A leucine at the end of a helix sits at the heart of this site on the periplasmic divalent cation tolerance protein of Myceligenerans xiligouense. Around it lie small residues, histidines and more leucines, with acidic side chains toward the edges.

Target sequence: MEGRADPGLVQVTSMFDDEAAALELAEGAVQARLAASAQVEGPITSVYRLEGEIHREREWRLVLKTRPALVDHLVLHVRALHTCDVPEIIVTPIVGAGIEYAAWATGGHDEPTRRTARSPGALS

The starting binder, a 73-residue helical minibinder: MLSAEEYGRYLARVMARRLRKQGVEVDPEFADYIREKARQALEGIDDPVLRELLRRVDEYRARKLREAREAAQ

Folding the sequences together gives this model.
Amino acid sequence: MEGRADPGLVQVTSMFDDEAAALELAEGAVQARLAASAQVEGPITSVYRLEGEIHREREWRLVLKTRPALVDHLVLHVRALHTCDVPEIIVTPIVGAGIEYAAWATGGHDEPTRRTARSPGALS
Amino acid sequence: MLSAEEYGRYLARVMARRLRKQGVEVDPEFADYIREKARQALEGIDDPVLRELLRRVDEYRARKLREAREAAQ
Repeated sequence: MEGRADPGLVQVTSMFDDEAAALELAEGAVQARLAASAQVEGPITSVYRLEGEIHREREWRLVLKTRPALVDHLVLHVRALHTCDVPEIIVTPIVGAGIEYAAWATGGHDEPTRRTARSPGALS
Repeated sequence: MLSAEEYGRYLARVMARRLRKQGVEVDPEFADYIREKARQALEGIDDPVLRELLRRVDEYRARKLREAREAAQ
């Protein structure tokens, strides 16, 4: 397996209690070219302690991939569109990625390119 | 893909809807402020502009919620 030790990518994640809200934010981030791609996964069960009680809530996880140069702006975009006063927003380094994927994610998504042609399934 | 102007309208619309769910109506003048600052922020990838916009929205929300509580007393 061949990968890059520094693919030039960062992952940003956040949690939502509403799938539609997560999707709306995800689409805006991609369409504004703040993220190369976004995934909304869920529903998942979040478990946490609040005021001495264990809570179990259904949530959706938003996962965004972007370049380091855009990460601060992307985090602000997520904060701007989040309904929580103190939303969970986590930035995670991506320590490696496949060369073709990394090239697309760091450069290819900024071009006015349509994904209308059949391509080998090299991209997500 | 969204132009900066389209992004400004998008951000203003979504932020206003989310504020309304929190019990805060957005004055037309403040909606115009959000739209223009969001446009500026994306056009230049201008973190300070977007950060200031978020701060102003937080202050706006806090003021409106306080005013609503006082009016209900």

Every structure and binding change described here comes from computation, and none has been measured. Each mutant is made from the best design so far, called the parent sequence, and compared with it.

## Mutant 1: Y10R

Q: Say we engineer Y10R into the binder. Gain, loss, or no real change in binding?

A: A large predicted loss. Tyr10, in the binder's first helix, rests against target Gly28, His77 and Leu81 and hydrogen-bonds to the backbone of Glu24. With arginine, the binder cannot be placed reliably. Glycine leaves room on a helix surface, which a flat ring probably fills better than a flexible, charged chain.

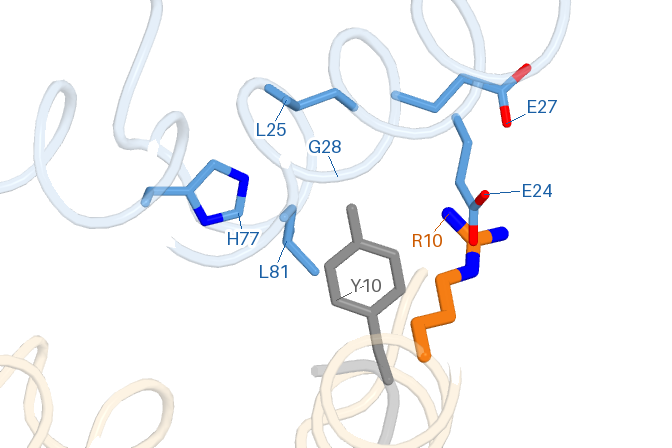
Y10R, with the old side chain gray, the new one orange, and target residues including Glu24, Gly28, His77 and Leu81 blue. Throughout, dashed lines are the polar contacts of just the one model drawn; the text follows the consensus of the predictions, so the two can differ.

## Mutant 2: Y33F

Q: Should Y33F be considered a gain-of-binding variant?

A: No, it is predicted to be neutral, so the parent sequence stays. Neither ring at this position in the binder's second helix makes lasting contact with the target, which may be why the hydroxyl is dispensable.

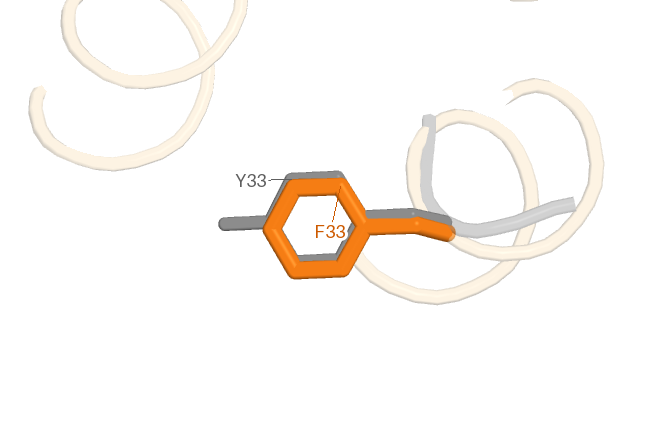
Y33F, with no target residue near enough to draw.

## Mutant 3: R61K

Q: Suppose R61K is introduced. What happens to binding?

A: It is predicted to improve, and R61K joins the parent sequence. Arg61, in the binder's third helix, only grazes target Asp85, whereas lysine forms a salt bridge with that loop residue. The charge is unchanged, so geometry probably explains the gain, which comes despite binder Met1 slipping off target Gln31.

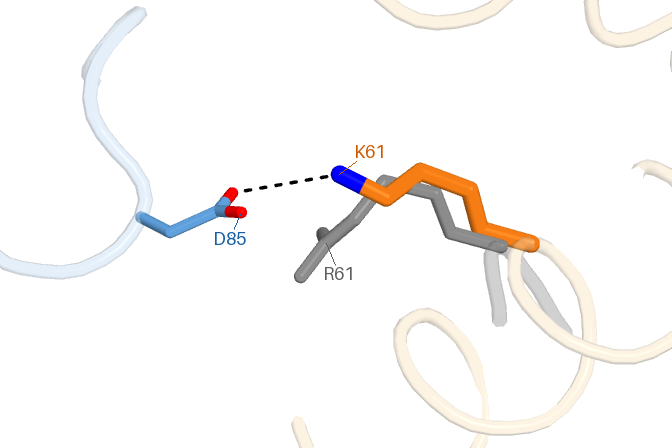
R61K beside target Asp85.

## Mutant 4: Y10T+L50Q

Q: What would you expect Y10T+L50Q to do to binding strength, if anything?

A: Weaken it greatly, by prediction, with no dependable bound structure. Threonine lacks the reach of binder Tyr10, and glutamine puts a polar amide where third-helix Leu50 meets target His73 and Leu76. This pair alone cannot apportion the damage.

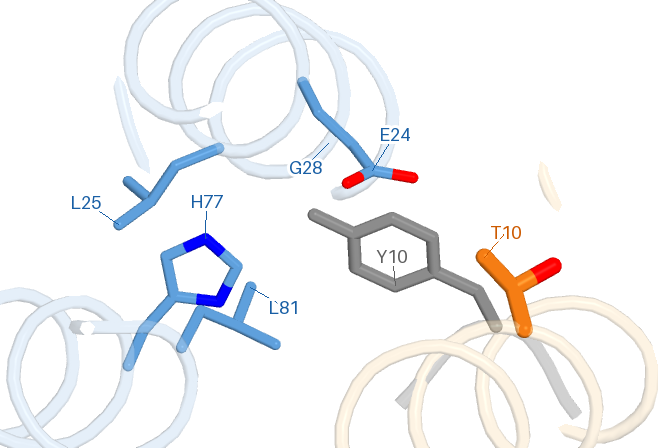
Y10T laid onto the parent's pose, near target Glu24, Gly28, His77 and Leu81.

## Mutant 5: Y10K

Q: Would Y10K be preferred over the parent sequence for engaging the target?

A: No, the parent is predicted to bind far better, and the mutant's placement is uncertain. Lysine might seem a natural partner for target Glu24, but, as with arginine, positive charge apparently cannot replace a ring lying across Gly28, His77 and Leu81.

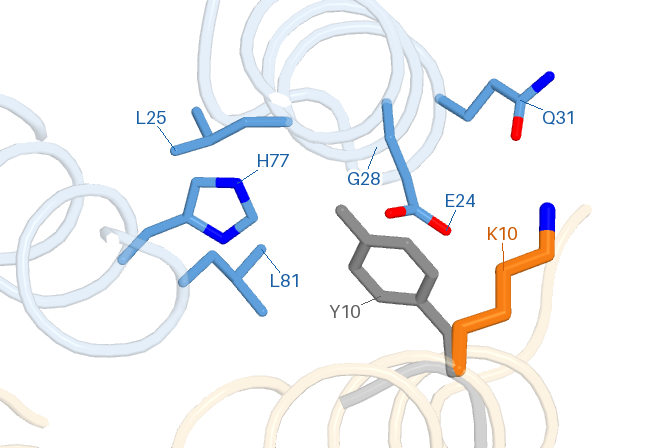
Y10K laid onto the parent's pose, near target Glu24, Gly28, His77 and Leu81.

## Mutant 6: V14A+D46I

Q: Say we build V14A+D46I into the binder. Gain, loss, or no real change?

A: A large computed loss, leaving no trustworthy arrangement of the complex. Binder Val14, in the first helix, contacts target Glu24 and Leu81, while loop residue Asp46 only brushes target His73. Alanine may cover too little surface, and isoleucine may disturb the turn into the third helix, but the effects are not separated.

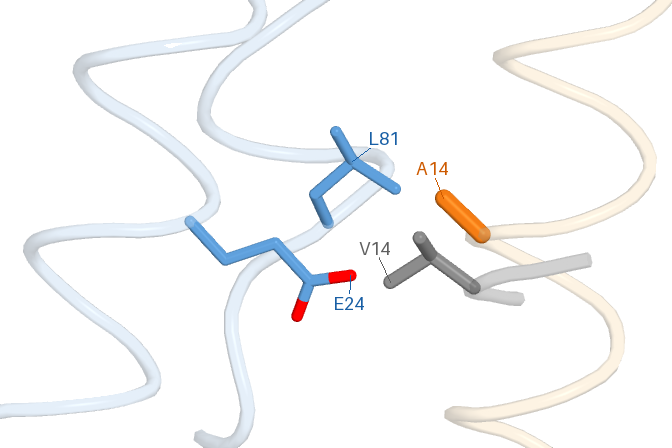
V14A beside target Glu24 and Leu81.

## Mutant 7: I45A

Q: Does I45A count as a gain-of-binding variant?

A: No, predicted binding falls sharply. Ile45 reaches from a binder loop to target Leu70 and His73. Alanine hardly reaches His73, and binder Asp47 also loses its hydrogen bond to that histidine. Hydrophobic bulk here seems to steady the neighbouring contact as well as supply its own.

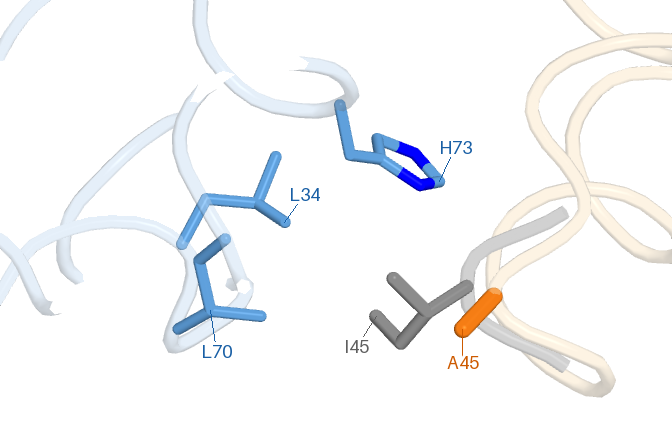
I45A with target Leu34, Leu70 and His73.

## Mutant 8: D47S

Q: Suppose the binder carries D47S. What happens to its binding?

A: Modelled binding improves, and D47S is carried forward. Asp47, at the start of the binder's third helix, contacts target Asp72, His73 and Leu76, bringing two negative charges together. Serine keeps a hydrogen bond to His73 and adds one to its backbone. Removing the repulsion while preserving hydrogen bonding is the likely benefit.

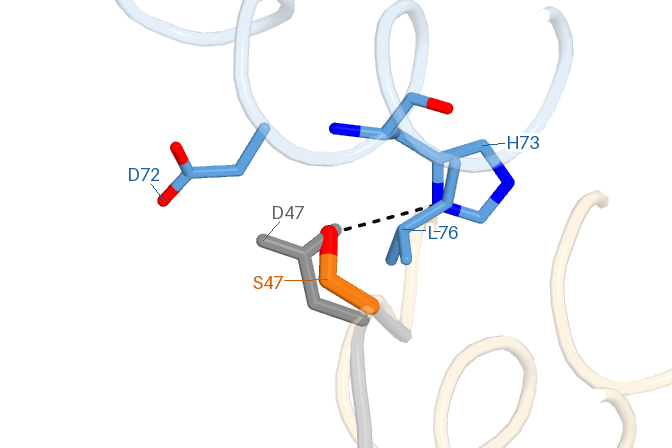
D47S with target Asp72, His73 and Leu76.

## Mutant 9: V14S+R51A

Q: What, if anything, should V14S+R51A do to the strength of binding?

A: It is expected to weaken it. Binder Ser14 hydrogen-bonds to target Glu24 but gives up valine's packing against Glu24 and Leu81. In the binder's third helix, Ala51 still meets target Leu76, as arginine does. The contacts point toward lost packing at position 14, although neither substitution is tested alone.

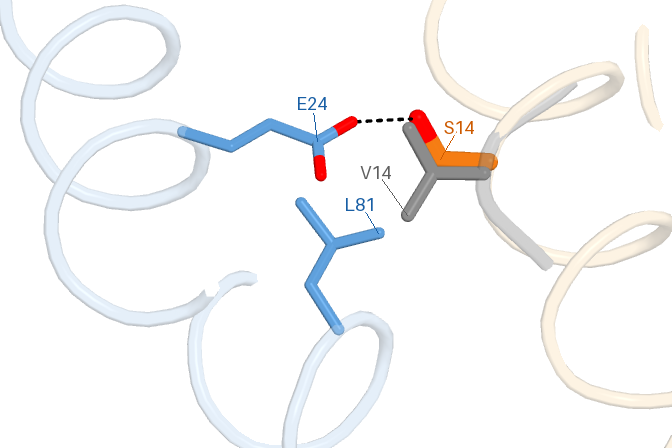
V14S beside target Glu24 and Leu81.

## Mutant 10: R18Q+K61N

Q: Would R18Q+K61N engage the target better than the parent sequence?

A: No, the prediction strongly favors the parent. There, first-helix Arg18 forms a salt bridge with target Glu24, hydrogen-bonds to the Leu81 backbone and lies against Leu81 and Thr83; glutamine merely skims those last two. Binder Asn61 loses the bridge to target Asp85. Both amides are probably too short, besides lacking the charge these acids attract.

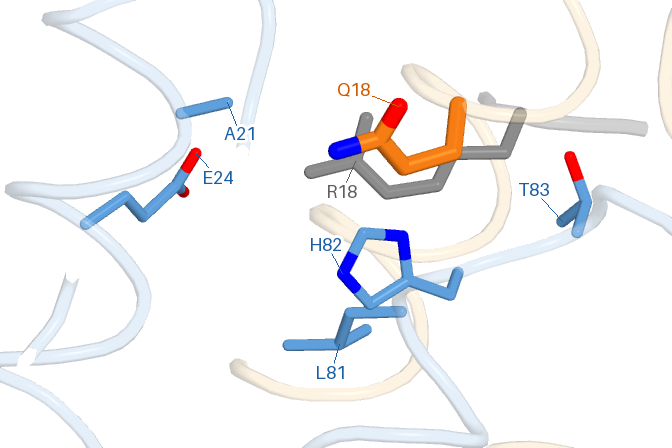
R18Q near target Glu24, Leu81, His82 and Thr83.

## Mutant 11: M1I

Q: Say we put M1I into the binder. Gain, loss, or no real change?

A: A predicted loss. Met1, at the binder's amino terminus, touches target Gln31 and Arg33. Isoleucine keeps only Arg33, and binder Val14 loses contact with target Glu24. The branched side chain may fit this edge less readily than flexible methionine.

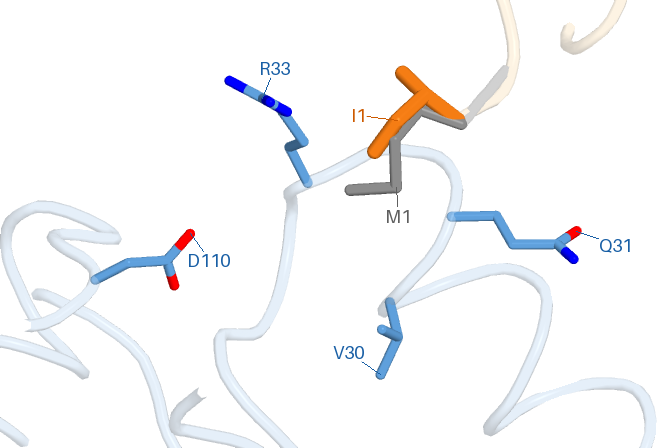
M1I near target Gln31 and Arg33.

## Mutant 12: V14I+L54Q

Q: Should V14I+L54Q be considered a gain-of-binding variant?

A: No, it loses heavily in the prediction, and no convincing complex emerges. Binder Leu54, in the third helix, sits against target Leu76, Arg79 and Ala80, a largely nonpolar contact that may suit glutamine poorly. Binder Ile14 could also crowd target Glu24 and Leu81. Either or both may be responsible.

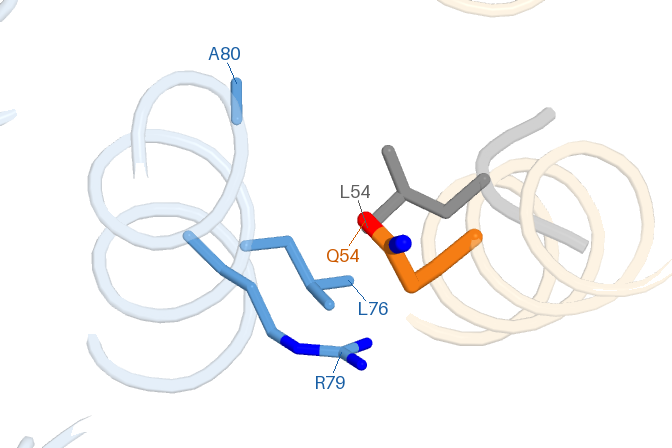
L54Q with target Leu76, Arg79 and Ala80.

## Mutant 13: Y7T+S47N

Q: Suppose Y7T+S47N is introduced. How does binding respond?

A: It is predicted to weaken greatly, with the binder's position left uncertain. First-helix Tyr7 lies against target Ala32 and His77 and hydrogen-bonds to the latter, while binder Ser47 bonds to target His73. Threonine probably falls short, and asparagine may not reproduce serine's geometry, putting both histidine contacts at risk.

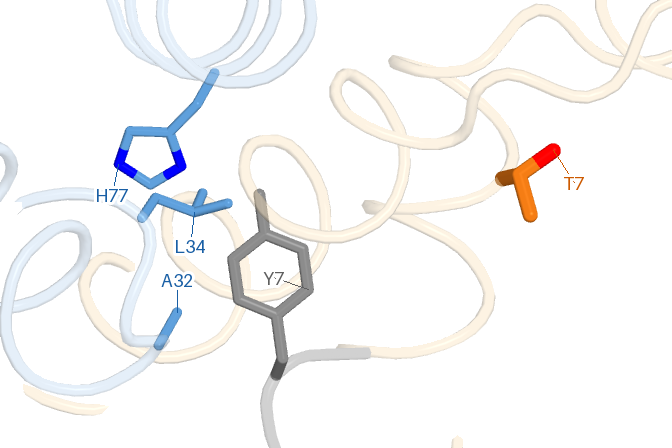
Y7T laid onto the parent's pose, with target Ala32, Leu34 and His77.

## Mutant 14: M1Q+S47G

Q: What effect on binding would you expect from M1Q+S47G?

A: Much weaker binding is predicted. Binder Gln1 loses target Gln31 but gains a hydrogen bond to Arg33, and binder Arg13 gains a salt bridge to target Glu24. Binder Gly47, however, loses serine's hydrogen bonds to target His73 and may loosen its helix. The new polar contacts apparently do not offset the combined losses.

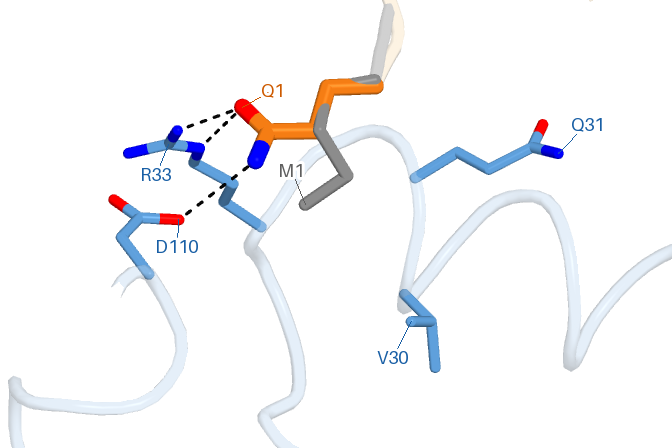
M1Q near target Gln31 and Arg33.

## Mutant 15: Y10T

Q: Would Y10T alone be preferred over the parent sequence?

A: No, the parent binds far better in the prediction. Of tyrosine's contacts, threonine retains only a faint touch on target Leu81, and binder Val14 comes away from target Glu24. Arginine, lysine and threonine all fare badly here, suggesting a need for the ring, its far-reaching hydroxyl, or both.

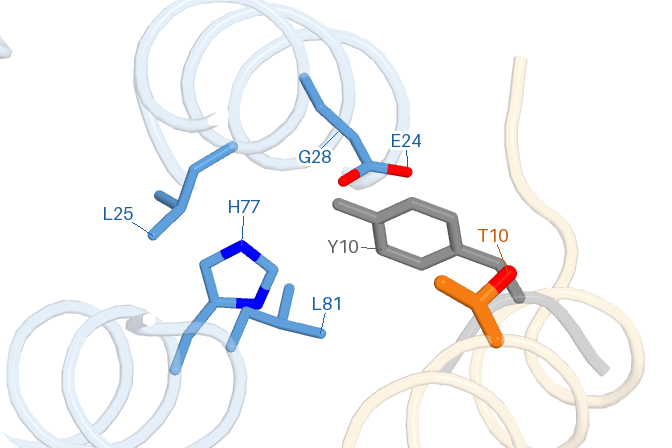
Y10T with target Glu24, Gly28, His77 and Leu81.

## Mutant 16: L11A+L54I

Q: Say we engineer L11A+L54I into the binder. Gain, loss, or no real change?

A: A predicted gain, and both substitutions enter the parent sequence. First-helix Ala11 largely gives up leucine's contact with target Leu81, which binder Met15 now reaches. Binder Ile54 keeps target Leu76, Arg79 and Ala80, while binder Ser47 loses its bond to the backbone of target His73. Repacking may help, but the contacts neither clearly explain the gain nor assign it to one substitution.

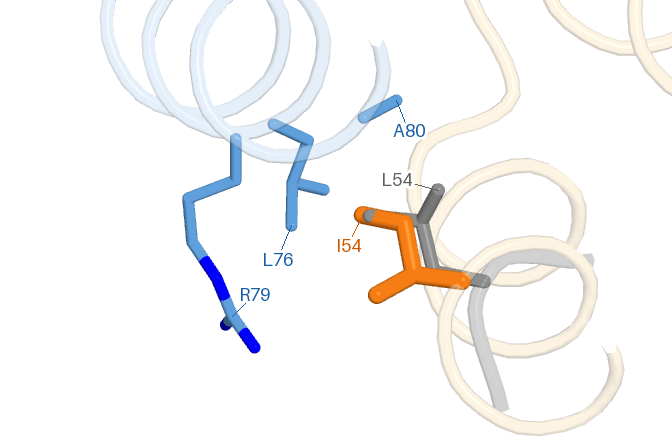
L54I with target Leu76, Arg79 and Ala80.

## Mutant 17: A11V

Q: Is A11V a gain-of-binding variant?

A: No, computed binding is about the same, so binder Ala11 stays. Valine restores packing against target Leu81, but binder Met15 loses it. The two positions seem to trade the same contact.

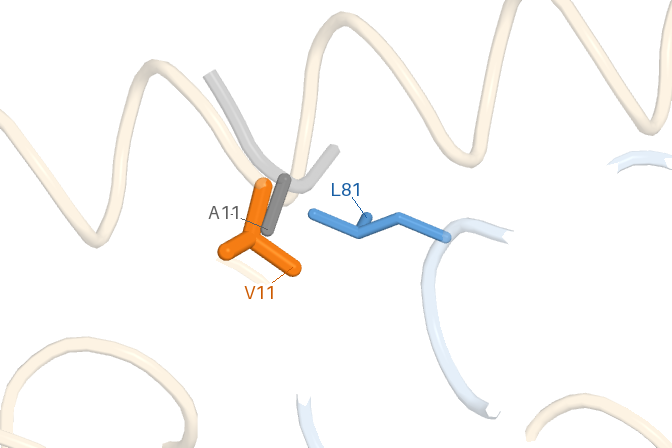
A11V beside target Leu81.

## What this target wants

The best design carries L11A+D47S+L54I+R61K and is predicted to bind far better than the start, with a confidently modelled interface.

Final sequence: MLSAEEYGRYAARVMARRLRKQGVEVDPEFADYIREKARQALEGIDSPVLRELIRRVDEYKARKLREAREAAQ

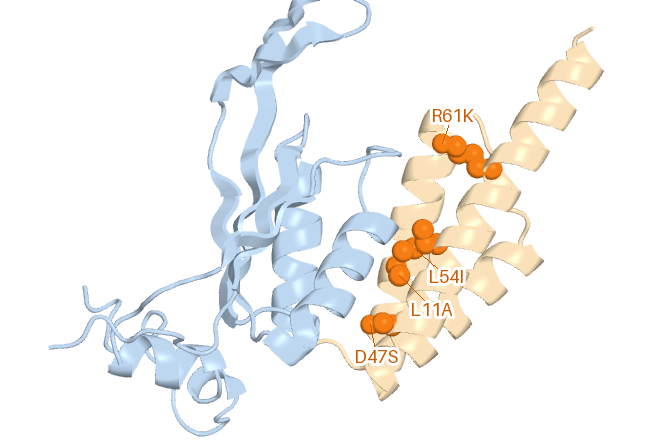
The final complex, with the target pale blue, the binder pale orange and the side chains that differ from the start as orange spheres.

The predictions favor a binder with tyrosine at position 10, covering target Gly28, His77 and Leu81, and a bulky hydrophobe at 45 against target Leu70 and His73. They also prefer methionine to isoleucine at position 1. Evidence from paired substitutions is less direct, but supports keeping binder Tyr7 at target His77, Val14 at target Leu81, Leu50 and Ile54 along target Leu76, and Arg18 where that target helix ends.

At the acidic edges, the predictions favor a small, neutral hydrogen-bonding serine at binder position 47, near target Asp72 and His73, and lysine at 61 to pair with target Asp85. Binder position 11 accepts alanine or valine, and 33 accepts tyrosine or phenylalanine. They disfavor charged or short replacements for Tyr10, shrinking Ile45, and an acid at 47, and probably also glycine at 47 or polar side chains at 14, 50 and 54.